The target is the regulator of nucleoside diphosphate kinase from Sporomusaceae.

Target sequence: MRKITMKGLIRVSKTIFITSSDKEKLLKMIGLEKEFHVGDKDYLQNLGRELEQAVVVQPEEIPGDVITMRSQAVLQDLDNDEQMTWTLVYPAEADLAENKISVLAPVGTAMLGYRVGDVVNWEIPSGLIRLQVKEILFQPEASGNFEL

Starting nanobody binder, numbered sequentially along its chain: EVQLVESGGGLVQPGGSLRLSCAASGRSFSDYSMAWFRQAPGQEREFVAGISHDGDSTLYADSVRGRFTNSRDNSKNTLYLQMNSLRAEDTAVYYCAAVNFLLLGDYRVEGLYQYWGQGTLVTVSS

In silico complex, binder last:
């Protein structure tokens, strides 16, 4: 019996808008995290590929409806209508009690670059999870905070 | 909701062995990545060992690599830590922790874990 492991391959390829600073930082972290990450690493490889193809822009050029680093977004589970509010952060800032999700966690790699309305799917042992980006509550670039 | 209860701690001589268990209650144990952390008196809690939700991959702190074995039995909702060649510096309260694997990036970061057990004391003393 094959175990079901989420790969990020269920999601459609996305276009990431990103600053050069964030791109370089994330690519370095992905390389380092692969050596310490336990389990299936396909989602990290997928994010790395997406970052290599990302549109590098100035912060003010990032669309306002895109999840970026340190964005706070509302996601909705489409199967049970539960909502969760998460802030996408770098790994050292992650803290689930404060709803801060590491960009290098499986769900975090999917969130980066997703836009309002986008849906991501995961197959997990307990079933299928479908999450839709409902709203971005805070995006640093839209608030004028360009030095994150 | 997941509840975690550790057991198997106790007093052991240096060079000895202990096996810790962490019993999980609740549904969907196989959705969760698991880890062991420990805290010695006066010190911050530190990572000991992590294991993927399916049990196929493990990660160890350098101080315990080769001596400790982390394993799980998803049919029994139980996580195990086999501790061999124990040393005085292994004396600590040992905690198991769990988080949905979709939310975990770095097993070593304690702030990423949703659920924690109460801890079990391991004392290594002559």
């Amino acid at each position: 019996m094959r175990k079901i492991t989420m790969k990020g391959l269920i999601r459609v390829s996305k276009t990431i808008f990103i600053t050069s600073s964030d791109k370089e930082k994330l690519l370095k972290m992905i390389g380092l995290e692969k050596e310490f990450h336990v389990g299936d690493k396909d989602y990290l490889q997928n994010l790395g590929r997406e970052l290599e193809q990302a549109v590098v822009v100035q912060p003010e050029e990032i669309p306002g409806d895109v999840i970026t680093m340190r964005s706070q977004a509302v996601l909705q589970d489409l199967d049970n209508d539960e909502q969760m509010t998460w802030t996408l952060v770098y790994p050292a800032e992650a803290d689930l009690a404060e709803n801060k999700i590491s960009v290098l966690a499986p769900v975090g790699t999917a969130m980066l670059g997703y836009r309002v309305g986008d849906v991501v799917n995961w197959e997990i042992p307990s079933g299928l999870i479908r999450l839709q980006v409902k709203e971005i509550l805070f995006q640093p670039e839209a608030s004028g905070n360009f030095e994150l | 909701e997941v509840q975690l209860v550790e057991s198997g701690g106790g007093l052991v001589q240096p060079g000895g062995s202990l096996r810790l268990s962490c019993a999980a209650s609740g549904r969907s144990f196989s959705d969760y990545s698991m880890a062991w952390f420990r805290q010695a008196p006066g010190q911050e809690r530190e990572f000991v060992a992590g294991i993927s939700h399916d049990g196929d991959s493990t990660l160890y702190a350098d101080s315990v690599r080769g001596r400790f074995t982390n394993s799980r039995d998803n049919s029994k909702n139980t996580l195990y830590l086999q501790m061999n060649s124990l040393r005085a510096e292994d004396t600590a309260v040992y905690y198991c922790a769990a988080v949905n694997f979709l939310l975990l990036g770095d097993y070593r970061v304690e702030g990423l874990y949703q659920y924690w057990g109460q801890g079990t004391l391991v004392t290594v003393s002559s």

All structures and binding changes described here are computational predictions, not laboratory measurements.

## Mutant S57D/G105A

With S57D in CDR2 and G105A in CDR3, predicted affinity increases over the starting design. Binder S57 lay against target V38 and hydrogen-bonded to the backbone of target G39, whereas D57 only grazes V38. Binder L103 also loses contact with target L96. At position 105, however, the added methyl group turns a glancing approach into packing against target L104 and A105. This packing plausibly outweighs the losses, although neither mutation is tested alone. Both are carried forward.

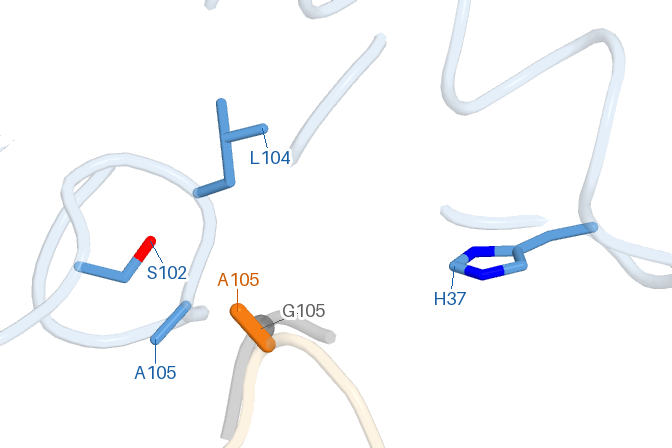
G105A beside target H37, S102, L104 and A105, with the old side chain in gray, the new one in orange and target residues in blue. These views use one predicted model apiece and draw its polar contacts as dashes; the text follows the consensus of the predictions, so the two can differ.

## Mutant H53N

H53N, in CDR2, leaves predicted affinity about the same and is not retained. The histidine ring rested on target P125, which the smaller asparagine hardly reaches. Elsewhere, binder L103 regains target L96, while binder G111 loses its backbone hydrogen bond to that residue. These changes may offset one another, or the ring may simply contribute little.

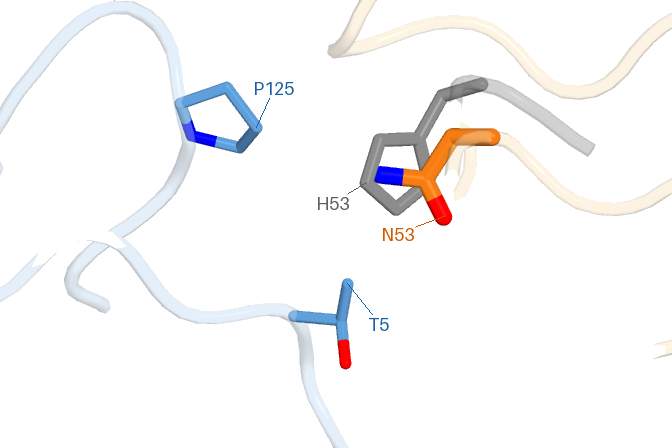
H53N with target T5 and P125.

## Mutant L104G

The CDR3 mutation L104G is computed to be unfavorable and is discarded. Binder L104 only skims target A105 and P106. Glycine does likewise, adding faint contacts with target H37 and Y43, and binder L103 regains target L96. The contacts therefore do not explain the loss. Leucine may instead help hold the loop in shape, which a flexible glycine would do poorly.

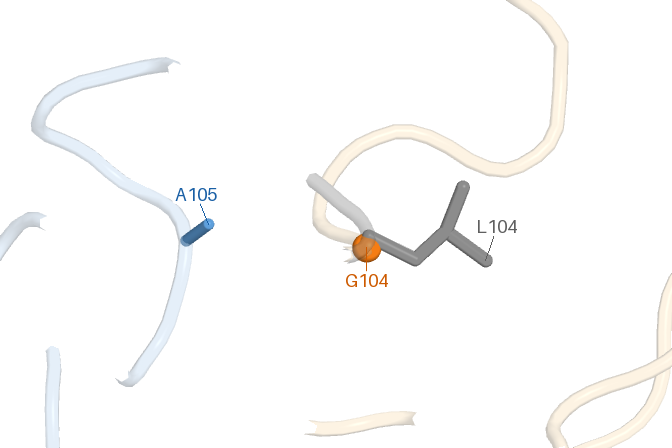
L104G beside target A105.

## Mutant L112R

Predicted affinity falls with L112R in CDR3, so leucine stays. Arginine preserves the packing against target A94 and adds hydrogen bonds to the backbone of target P91 and A94, while binder L103 again meets target L96. The new bonds may not repay the cost of immobilizing a long, charged side chain and stripping away its water.

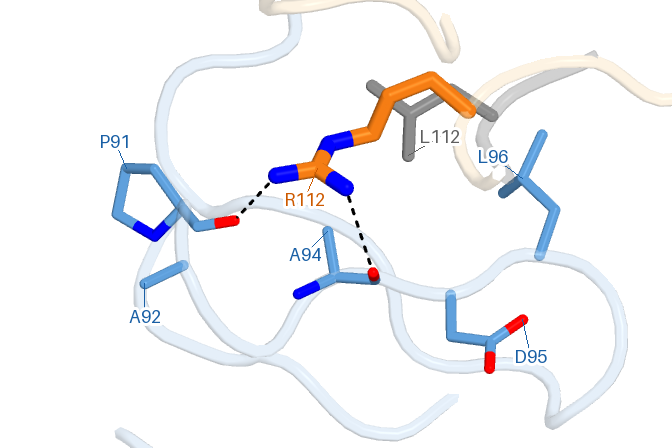
L112R near target P91, A92, A94, D95 and L96.

## Mutant D31R

For D31R, in CDR1, the predicted effect is negative, and the mutation is dropped. Binder D31 lay against target I124 and S126, hydrogen-bonding to both the backbone and the side chain of S126. Arginine trades these interactions for a salt bridge with target D77 and packing against target I129. Binder F101 and L102 also reach I129, and L103 regains target L96, but binder S30 and H53 both leave target P125. The short hydrogen-bond acceptor seems to secure this target loop in a way the new salt bridge cannot replace.

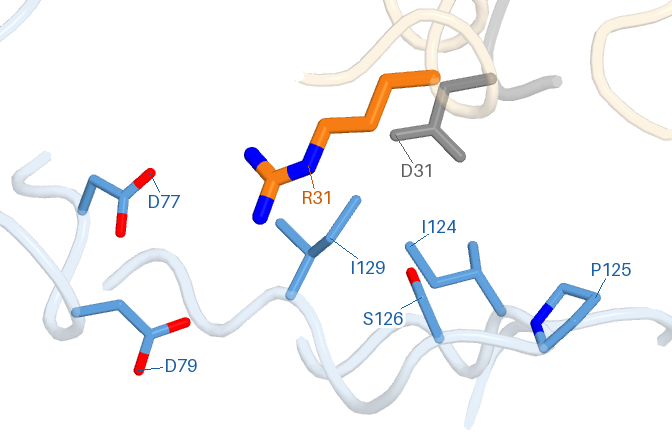
D31R among target D77, D79, I124, P125, S126 and I129.

## Mutant H53Y/L112G

Combining H53Y with L112G has no clear effect on predicted affinity, and neither is kept. Tyrosine covers target P125 as histidine did, while glycine gives up the packing on target A94 and retains only marginal contact there and with target L96. Binder S30 leaves P125, and binder L103 recovers L96. Unless the mutations compensate for each other, leucine at 112 appears to contribute little.

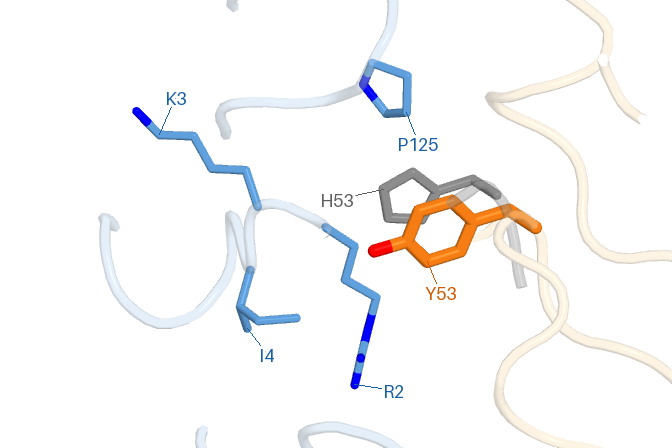
H53Y with target R2, K3, I4 and P125.

## Mutant L112E

The modelled interface improves with L112E, which joins the best design so far. Glutamate lies against target A94 as leucine did, and nearby, binder L102 and L103 gain packing with target V107 and L96, respectively. The L103 contact has also appeared in unfavorable mutants, so it is not a sufficient explanation. Glutamate may suit this site because its methylene groups can meet A94 while its carboxylate remains in water.

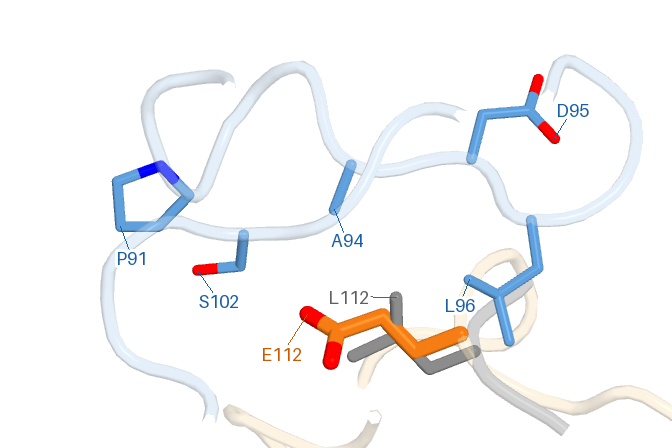
L112E near target P91, A94, D95, L96 and S102.

## Mutant G111K

Predicted affinity rises with G111K in CDR3, and the mutation is carried forward. Binder G111 offered only a backbone hydrogen bond with target L96. Lysine keeps that bond, lies along target D95 and forms a salt bridge with it, although binder L102 loses its recently gained packing on target V107. The likely advantage is that a complementary charge is added without sacrificing the existing backbone interaction.

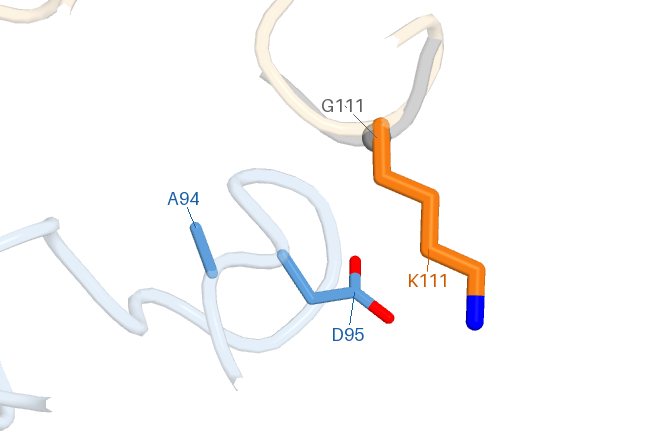
G111K beside target A94 and D95.

## Mutant S30P

S30P, in CDR1, is computed to be neutral and is set aside. Proline sits against target P125 just as serine did. The contact evidently does not depend on the serine hydroxyl, and the more rigid backbone brings no apparent benefit.

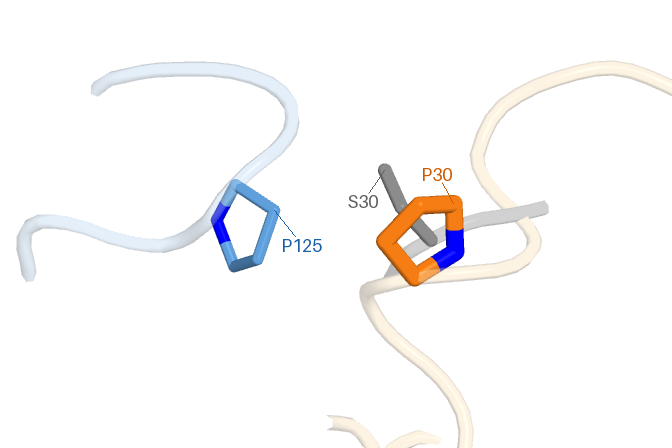
S30P next to target P125.

## Mutant S28E

Predicted affinity holds steady with the CDR1 mutation S28E, so serine remains. The longer glutamate makes fuller contact with target S126, which serine only brushed. It gains no hydrogen bond or salt bridge, however, and contact with a small polar residue probably buries too little surface to matter.

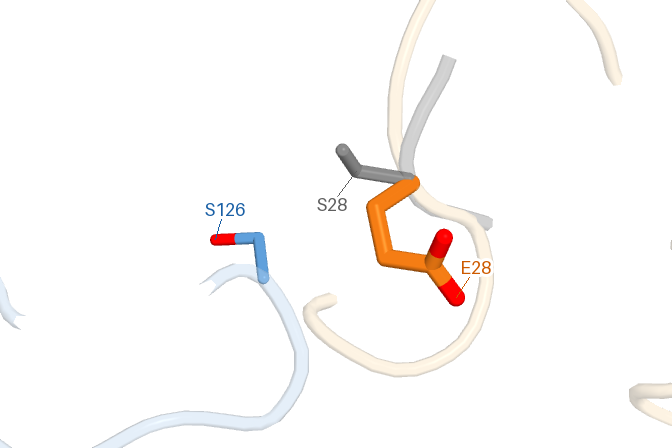
S28E next to target S126.

## Mutant S33A/F101I

Together, S33A in CDR1 and F101I in CDR3 make little difference to the modelled interface and are not adopted. Neither serine nor alanine at 33 contacts the target consistently. Isoleucine at 101 preserves the phenylalanine's packing against target I124, and binder L102 gains contact with target I129. This suggests that an aliphatic side chain can serve at 101 about as well as an aromatic one.

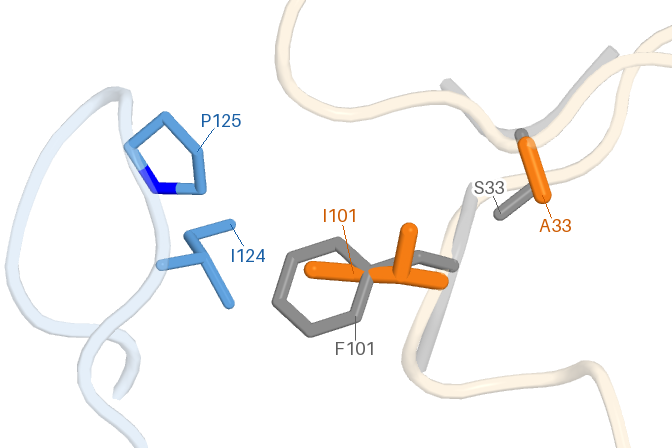
F101I and S33A, shown with target I124 and P125.

## Mutant E112Y

With E112Y, the modelled interface deteriorates, and glutamate is kept. Tyrosine maintains contact with target A94 and hydrogen-bonds to the backbone of target P91. Binder L103 and Q114 also gain packing with target I101 and L96, respectively, so lost contacts cannot account for the result. Arginine likewise reached P91 and lowered predicted affinity, hinting that large side chains fit here only at some cost.

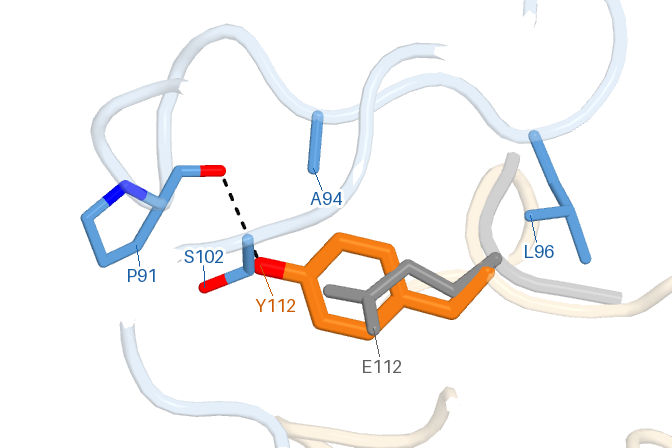
E112Y near target P91, A94, L96 and S102.

## Mutant L102I

The predicted effect of L102I, in CDR3, is negligible, and leucine stays. Both residues form a backbone hydrogen bond with target V107 and lie against target W122. Isoleucine exchanges contact with target I124 for packing on target P106 and V107. This hydrophobic patch seems to accept either branching pattern, with the backbone bond preserved.

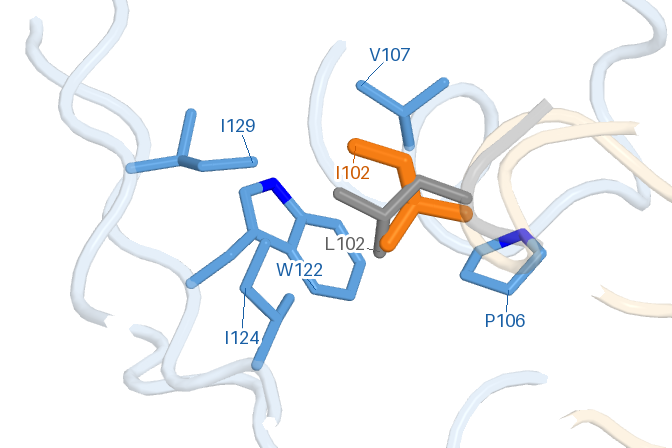
L102I among target P106, V107, W122, I124 and I129.

## Mutant L104K/Y113G

Predicted affinity decreases sharply when L104K and Y113G are combined in CDR3, and both are discarded. The mutant cannot be placed reliably on the target, so its contacts cannot be interpreted. Beforehand, binder L104 only skimmed target A105 and P106, and binder Y113 only grazed target L96. Such light contacts suggest that a charge at 104, the loss of the ring at 113, or both disturb the loop itself.

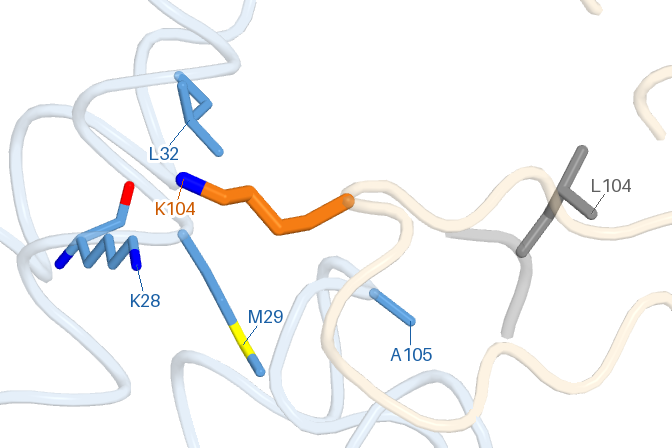
L104K, with the mutant laid onto the earlier design's pose, near target K28, M29, L32 and A105.

## Mutant A105H

A105H produces no appreciable change in predicted affinity and is not retained. Histidine keeps the alanine's packing against target L104 and A105, extends to target E33, P91 and S102, and hydrogen-bonds to E33. There is evidently room for a larger residue, but the cost of burying a polar ring may cancel what it gains.

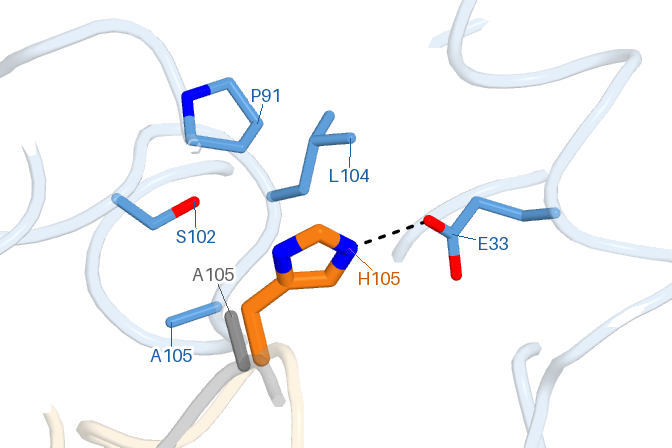
A105H among target E33, P91, S102, L104 and A105.

## Mutant S28P/L104I

The pairing of S28P and L104I is computed to be neither favorable nor unfavorable, leaving the best design so far unchanged. Proline makes closer contact than serine with target S126, and binder Q114 gains packing against target L96. Isoleucine, like leucine, lies just within reach of target A105 and P106. Its apparent tolerance, in contrast to glycine, fits a role for hydrophobic bulk in supporting CDR3.

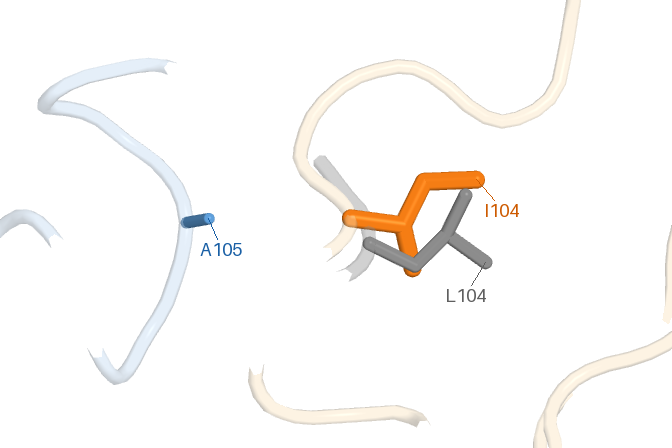
L104I beside target A105.

## Mutant E112D/Y113L

For E112D with Y113L, the predicted effect is strongly negative, and neither mutation is kept. The shorter aspartate no longer rests on target A94 and only grazes it and target L96. Leucine at 113 remains as marginal to L96 as tyrosine was, while binder D31 loses its packing on target I124. Either mutation could be responsible. However, the earlier mutant with glycine at 112 also lost the A94 packing without a predicted penalty, and both sharp declines involve replacing Y113, which casts suspicion on the loss of tyrosine.

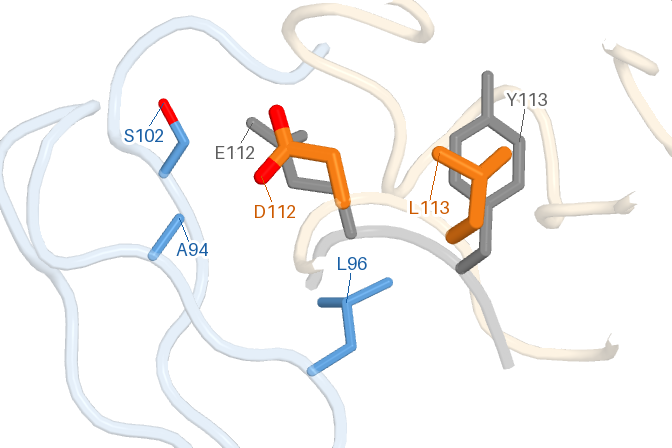
E112D and Y113L with target A94, L96 and S102.

## Mutant S30G

Predicted affinity is essentially unchanged by S30G, which is not adopted. Without a side chain, position 30 retains only a faint contact with target P125. Since serine, proline and glycine perform similarly, this contact appears to contribute little.

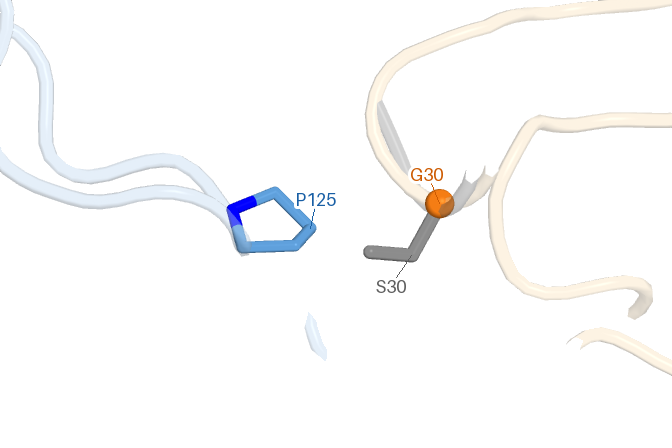
S30G next to target P125.

## What the target favors

The best design overall carries S57D, G105A, G111K and L112E. Its interface is confidently modelled, and its predicted affinity is far higher than that of the starting design.

Final sequence: EVQLVESGGGLVQPGGSLRLSCAASGRSFSDYSMAWFRQAPGQEREFVAGISHDGDDTLYADSVRGRFTNSRDNSKNTLYLQMNSLRAEDTAVYYCAAVNFLLLADYRVEKEYQYWGQGTLVTVSS

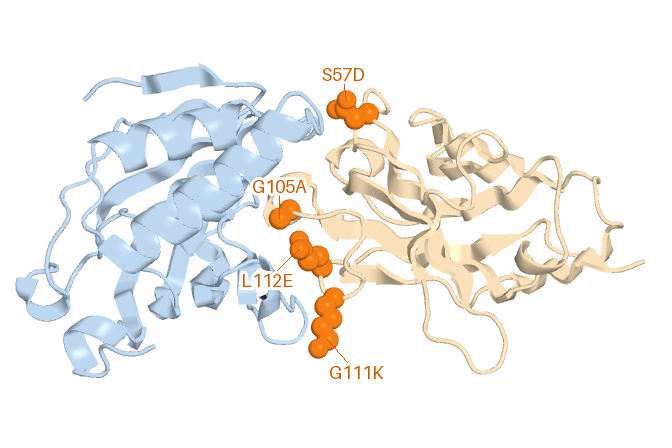
The final complex, with the target in pale blue, the binder in pale orange and side chains that differ from the start as orange spheres.

The predictions favor a hydrophobic CDR3 core secured by backbone hydrogen bonds. Binder F101 and L102 cover target I124 and W122, with L102 also bonding to the backbone of target V107, and isoleucine appears acceptable at either position. Binder L103, which was never varied, meets target W86, L96 and V107. Alanine at 105 suffices to contact target L104 and A105.

Around this core, the predictions favor specific polar residues. Aspartate at 31 hydrogen-bonds to target S126, lysine at 111 pairs with target D95 while keeping its backbone bond to target L96, and glutamate at 112 rests against target A94. Binder positions 28, 30 and 53, near target P125 and S126, tolerate the substitutions tried but yield no predicted gain.

The models argue against arginine at 31, arginine or tyrosine at 112, and glycine at 104. They also advise keeping a bulky hydrophobic residue at 104 and tyrosine at 113, although Y113 was only changed alongside other mutations. On this target, extra contacts alone do not reliably raise predicted affinity, and residues that scarcely reach it may still be needed to shape the binding loop.